The target is an HPr-rel-A system PqqD family peptide chaperone from Sphingomonas.

Target sequence: MAPLPHFRAEPYAVHPVIATADDMTLLFHRASGETHLLAAPMPDMLELLGEAPDTAAGLTARLCDRLGIAVDEEAGTVVSHRLAELEAAGLVWRD

Starting minibinder: SIEQLRRVLIVTFRLSDEGEITATVAPNNFPEPLERDIDAVLPNKAGQRQRVRISLTIRDNRATVIVKKLPN

Backbone model:
């Protein structure tokens, strides 16, 4: 039986938030020289994972609590899609 | 609402690039067209501070980002 993956993000010291505008966040990654423009809720997801790694279910609960959203199966599915998108961008990794 | 979770926007660029940067908005909902200007300071290729204006437009399921260098 394989354990559930834990997702991680780097703390803000590695990905400093360099600007916010309403629901947009600009992150700069020093090692790659890349800049990322993100819409909510992705910055919240990165902040939560940077504070403590978590499973997709754990992150869903933490994110929904922050945003005032009821946790259900659909929320878990949507958050998993957002995690996959962040992982593809190199902002999140699992293990 | 759960709609807050459905927005997808990730635009990646390097400051050495200029001009228009286009990102595809995923098939998830943005409830309306979005326009934002963000002023920031980014390191350039030489590691110097460069002021920039990042203009984001989301319209017709397409995100357009234009990065302009500003005078220091």
């Amino acid at each position: 039986m394989a354990p559930l993956p834990h997702f991680r993000a780097e703390p803000y010291a590695v990905h400093p938030v360099i600007a916010t505008a309403d629901d947009m966040t600009l992150l700069f990654h020093r090692a790659s020289g890349e800049t990322h423009l993100l819409a909510a809720p992705m910055p919240d997801m990165l902040e939560l994972l940077g504070e403590a790694p978590d499973t997709a279910a754990g992150l869903t609960a933490r994110l929904c609590d922050r945003l005032g959203i009821a946790v259900d199966e659909e929320a878990g599915t949507v958050v998993s899609h957002r995690l996959a998108e962040l992982e593809a961008a190199g902002l999140v990794w699992r293990d | 609402s759960i709609e807050q979770l459905r927005r997808v926007l990730i635009v990646t660029f390097r400051l050495s690039d200029e001009g228009e940067i286009t990102a595809t908005v995923a098939p998830n909902n943005f409830p309306e067209p979005l326009e934002r200007d963000i002023d920031a300071v980014l390191p350039n290729k030489a590691g110097q501070r460069q002021r920039v204006r990042i203009s984001l437009t989301i319209r017709d399921n397409r995100a357009t980002v234009i990065v302009k260098k500003l005078p220091n």

All structures and outcomes here are computed rather than measured, with each verdict on binding drawn from scoring a predicted interface.

We begin with L9Q/L42Y. In the binder's first strand, L9 rests against target M24 and A39 and makes a backbone hydrogen bond with A39. In the third strand, L42 lies against target I18 and T35. This candidate is a poorer predicted binder than the start, which remains the running best.

Q9 keeps the backbone bond but loses the side-chain packing, while Y42 adds contact with target F28 and a hydrogen bond to T35. A polar amide probably suits the surface around M24 less well than leucine, though we cannot separate the two swaps.

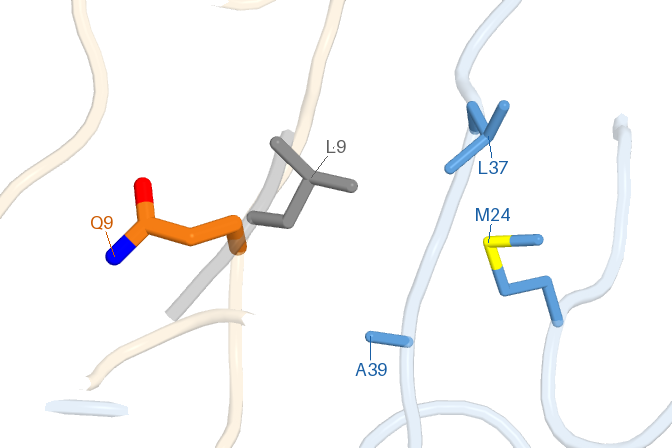
The L9Q swap beside target M24, L37 and A39, with the old side chain in gray, the new one in orange and target residues in blue. In every panel, a dashed line is a polar contact in that particular model; a bond that most other predictions lack is treated as absent in the text.

Next comes Q4A, in the binder's first helix, where the glutamine leans on target I69. The score is essentially unchanged, and we keep the starting design.

The alanine only grazes target A40 and P41, and binder I10 loses some of its packing as well. It seems that the glutamine's contact with I69 contributes little.

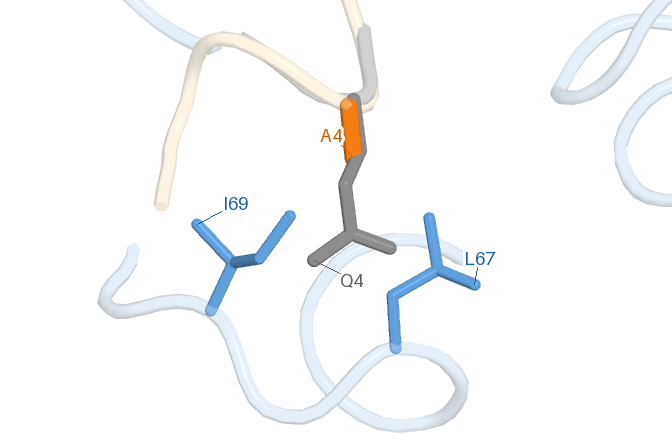
The Q4A swap, shown with target L67 and I69.

Now consider S1W/V11W. S1, at the binder's tip, just brushes target I69. V11, in the first strand, pairs with target L37 through the backbone. In silico, the candidate underperforms the running best by a wide margin, and we set it aside.

W1 settles against I69 and W11 keeps the backbone pairing, but the binder's helix loses contacts with target E74, I69 and R82. A bulky indole may shift how the binder sits, and either tryptophan could be responsible.

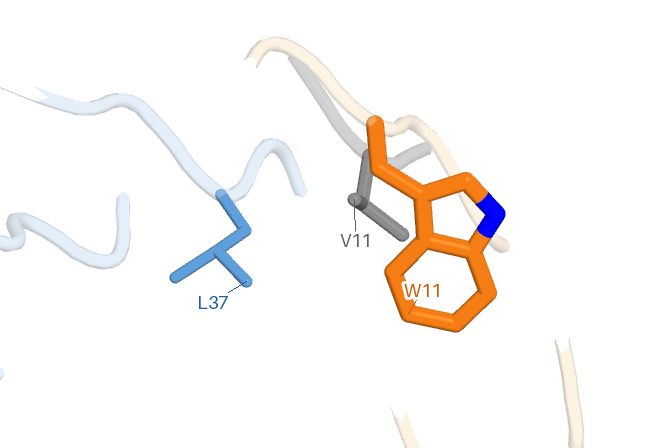
The V11W swap next to target L37.

With V11I/F30Y we change that same valine, paired with target L37, along with a binder loop phenylalanine that touches target A39. This candidate is superior by the score and becomes the running best, so both swaps carry forward.

I11 preserves the backbone pairing. Y30 still touches A39, and now also lies against target D23 and hydrogen-bonds to it. Tyrosine plausibly suits a spot where a nonpolar surface meets an acidic loop, while isoleucine retains the branching near the backbone that favors a strand. Either or both could supply the gain.

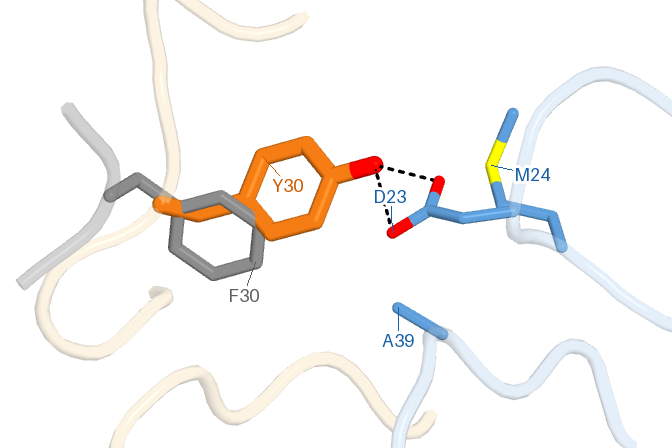
The F30Y swap among target D23, M24 and A39.

In the binder's third strand, R36 forms a salt bridge with target D22, and the next candidate is R36L. It is expected neither to help nor to hurt, so the arginine stays.

The leucine gives up the bridge and nestles against target A21 and M24. Nonpolar contact may be compensating for the lost charge pair, or the bridge may have been worth little to begin with.

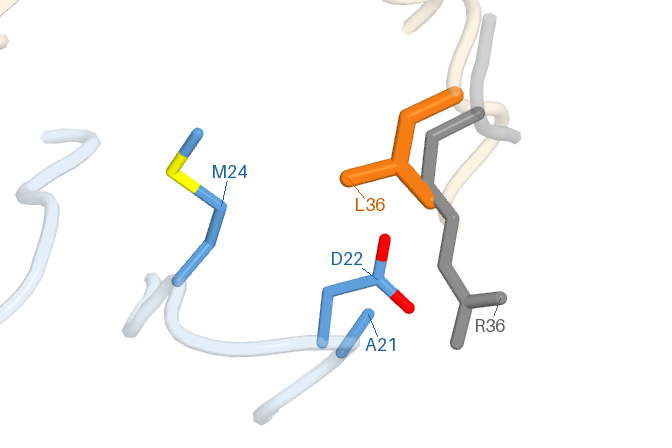
The R36L swap with target A21, D22 and M24.

L5V takes us back to the binder's helix. L5 reaches among target P41, L63, I69, A75 and V78, and has a hydrogen bond to R82 involving the backbone. The result is inferior by the score, and we keep the leucine.

Valine holds on to only P41 and V78, and the bond to R82 disappears. The likely reason is that this hydrophobic pocket needs the reach of the longer side chain. Valine is also less comfortable in a helix.

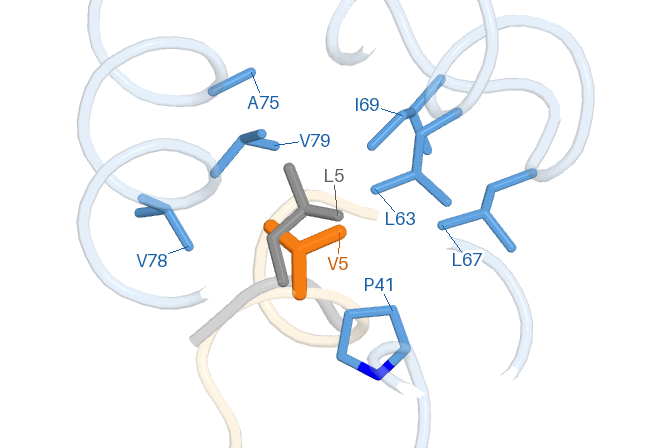
The L5V swap amid target P41, L63, L67, I69, A75, V78 and V79.

We turn to Y30F/I38V. The binder's Y30 hydrogen-bonds to target D23 and touches A39, and its I38, in the third strand, sits against target A21. The pair is expected to hurt binding, and the running best stands.

F30 contacts target M24 and A39 but has no hydroxyl to offer D23, and V38 hardly reaches target A19 and A21. This fits a useful role for the tyrosine's hydrogen bond, although shortening residue 38 could also account for the drop.

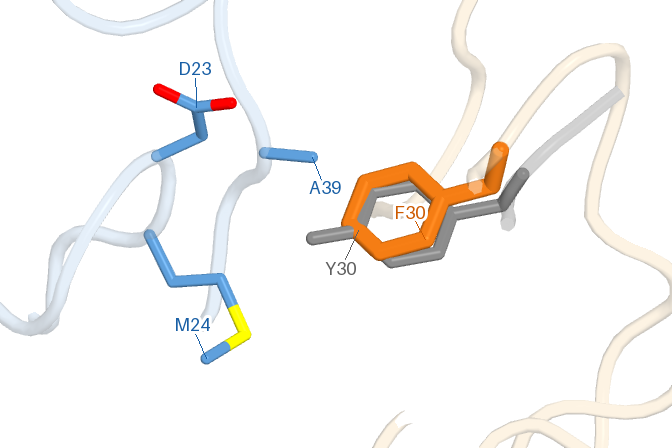
The Y30F swap near target D23, M24 and A39.

D39I changes a residue in the binder's third strand that makes only glancing contact with target A19. The candidate performs about as well in silico as the running best, and is not adopted.

The isoleucine finds no lasting contact with the target. Presumably a hydrophobic side chain offers little here because it has nothing to bury itself against.

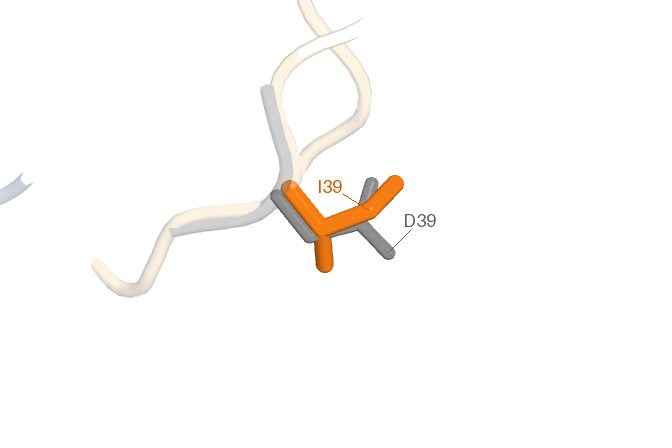
The D39I swap, with no target residue near enough to be drawn.

What about I2R? This isoleucine, in the binder's helix, lies against target E74 and A75. Predicted binding comes out about level, so we stay with I2.

The arginine forms salt bridges with target D72 and E74, hydrogen-bonds to the backbone of A70 and touches I69. Meanwhile, binder L5 loses its contacts with target P41, L63 and R82. Gains at the acidic rim may be offset by poorer seating in the pocket next door.

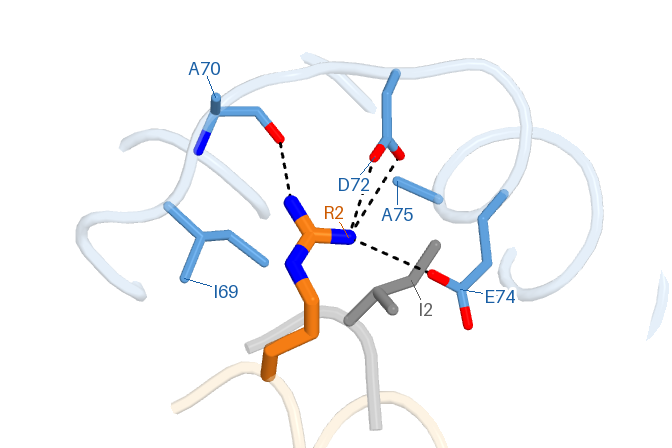
The I2R swap with target I69, A70, D72, E74 and A75.

I11Q alters the binder's first strand where it pairs with the backbone of target L37. This is a far poorer predicted binder than the running best, and I11 stays.

The prediction cannot place the variant on the target with any confidence, so we have no new contacts to read. One possibility is that a flexible, polar glutamine supports this strand much less well than a branched hydrophobic residue.

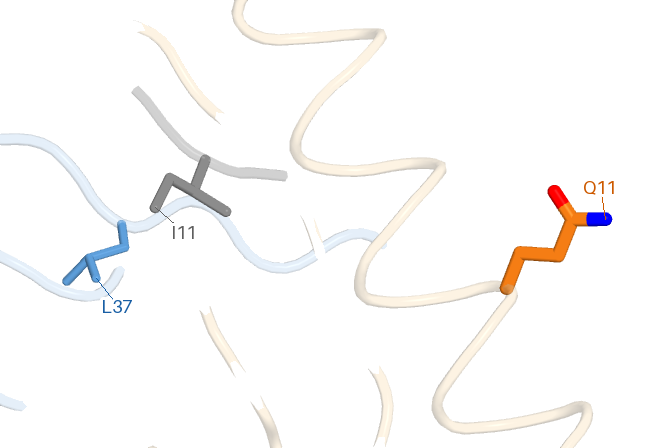
The I11Q variant laid onto the earlier design's pose, beside target L37.

Then there is L42I, in the binder's third strand. In the running best, this leucine touches target I18, F28 and T35. The score hardly moves, and we retain the leucine.

Isoleucine keeps I18 and F28 and lets go of T35. This patch apparently accepts either shape of a medium-sized hydrophobic side chain.

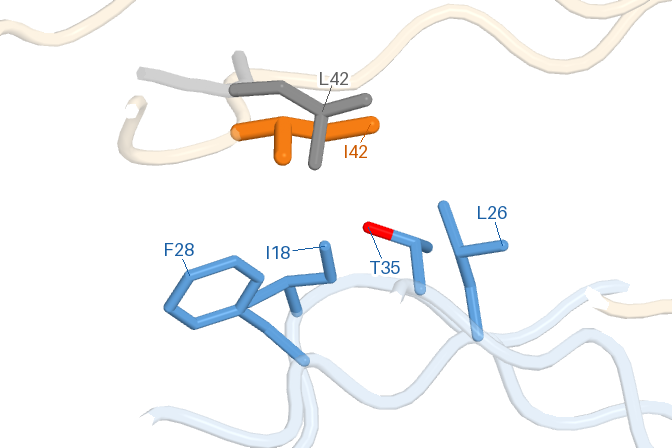
The L42I swap among target I18, L26, F28 and T35.

R6K/Y30A combines a helix swap with a loop swap. Binder R6 makes a salt bridge with target E74 and rests on V78, while Y30 engages target D23 and A39. The candidate underperforms in silico, and neither swap is kept.

Lysine reproduces the arginine's contacts, but A30 has no consistent contact with the target. Losing the ring and its hydroxyl is therefore the likelier cause, though the lysine has not been tested alone.

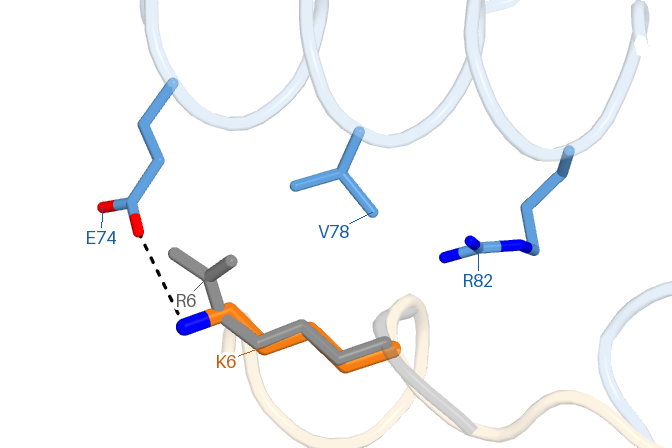
The R6K swap with target E74, V78 and R82.

In I11F/R36V, the binder residues being replaced are the isoleucine paired with target L37 and the arginine bridging to target D22. By the score this candidate is inferior, leaving the running best in place.

F11 maintains the backbone pairing, V36 only skims target A21 and D22, and binder Y30 loses its hydrogen bond to D23. Since R36L gave up the same salt bridge at no clear cost, suspicion falls on the phenylalanine. Still, valine does not replace the bridge with packing as leucine did, so it may share the blame.

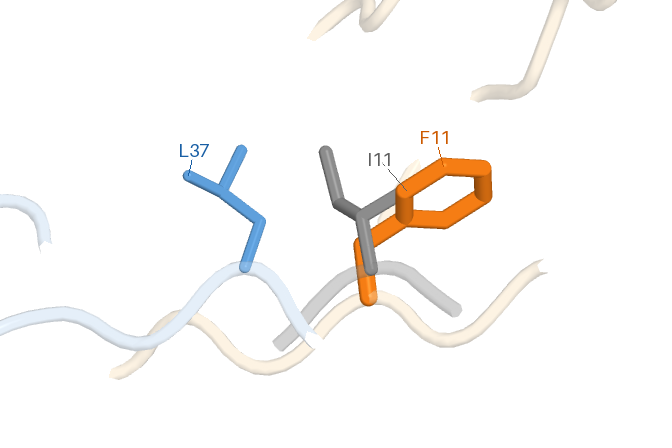
The I11F swap beside target L37.

P27S sits in the binder's second strand, where the proline has no persistent contact with the target. The candidate outperforms the running best in silico and takes its place, adding S27 to I11 and Y30.

The serine hydrogen-bonds to target E85. Binder I10 also comes against E85, V8 reaches target M42, and L5 trades target P41 for V79. The new bond may help, and so may replacing proline, which lacks a backbone NH and often distorts strands. The gain belongs to this swap, but its mechanism is an inference.

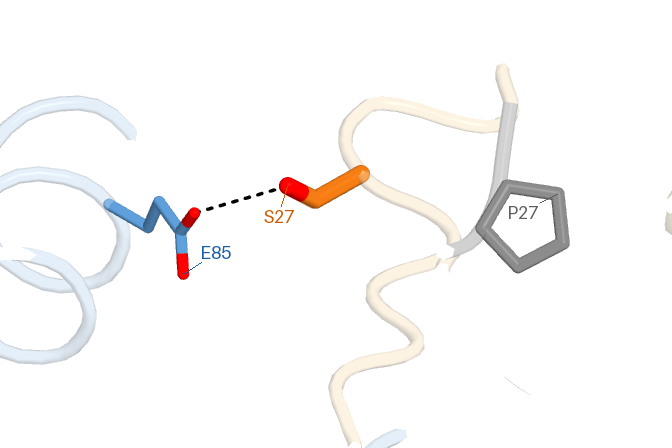
The P27S swap near target E85, with the old binder laid onto the new pose.

R14Y lies in the loop after the binder's first strand. In the running best, R14 forms a salt bridge with target E34 and a hydrogen bond to the backbone of S32. We get an about equally good predicted binder, and R14 is retained.

The tyrosine rests against target G33 instead, which suggests that the arginine's polar contacts are replaceable. The bond from binder S27 to target E85 also vanishes without an evident penalty, so that bond may not be the whole reason serine helped.

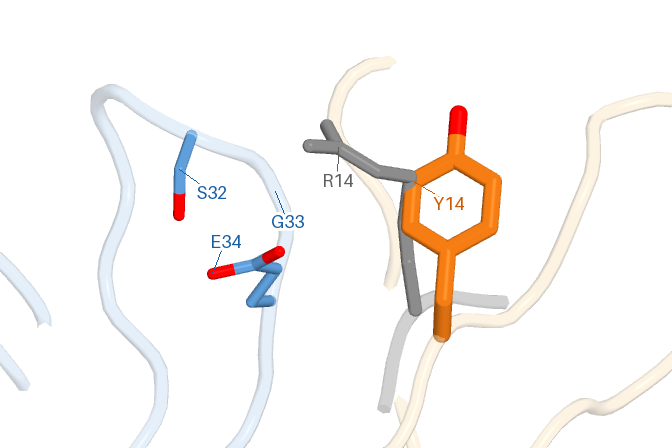
The R14Y swap with target S32, G33 and E34.

Now take I11Y. The binder's isoleucine at this point both pairs with the backbone of target L37 and packs against that residue. The swap is expected to hurt binding severely, and we keep I11.

Y11 preserves the backbone bond but loses the packing, and binder L5, V8 and I38 lose contact with target V79, M42 and L37, respectively. Together with the tryptophan, phenylalanine and glutamine candidates, this suggests that the position needs a compact, branched hydrophobic side chain to seat the strand.

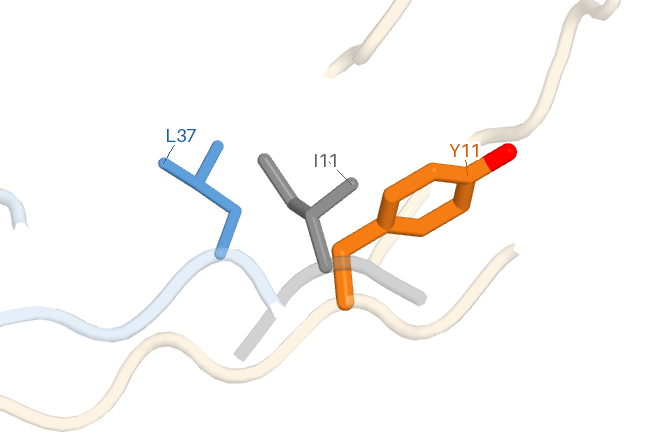
The I11Y swap next to target L37.

The best design overall is thus V11I/F30Y/P27S. It is a far better predicted binder than the start, and its interface is modelled with confidence.

Final sequence: SIEQLRRVLIITFRLSDEGEITATVASNNYPEPLERDIDAVLPNKAGQRQRVRISLTIRDNRATVIVKKLPN

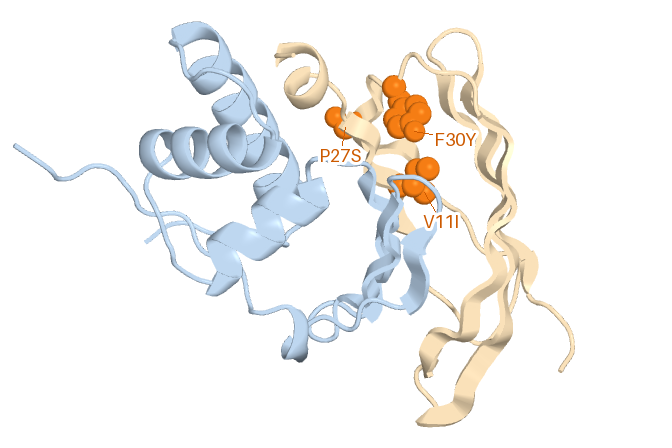
The whole final complex, with the target in pale blue, the binder in pale orange and the side chains that differ from the start as orange spheres.

So what does this target want? The predictions favor a binder strand that pairs, through residues 9, 11 and 13, with the backbone of target A39, L37 and T35. They favor isoleucine at binder position 11, where valine is also workable, and leucine at position 5 to fill the pocket around target L63, I69, A75 and V78. With less certainty, they favor leucine at 9 against target M24 and isoleucine at 38 against target A21.

Around that core, the predictions favor serine over proline at binder position 27, near target E85, and probably tyrosine at 30, with its ring on target A39 and its hydroxyl toward D23. Leucine and isoleucine do about equally well at binder position 42. Positions 2, 4, 14, 36 and 39 each tolerate a change, and adding salt bridges at 2 brings no net predicted gain. The things to avoid are an aromatic ring or glutamine at 11, a shorter side chain at 5 and, more tentatively, a polar residue at 9 or the loss of the tyrosine at 30.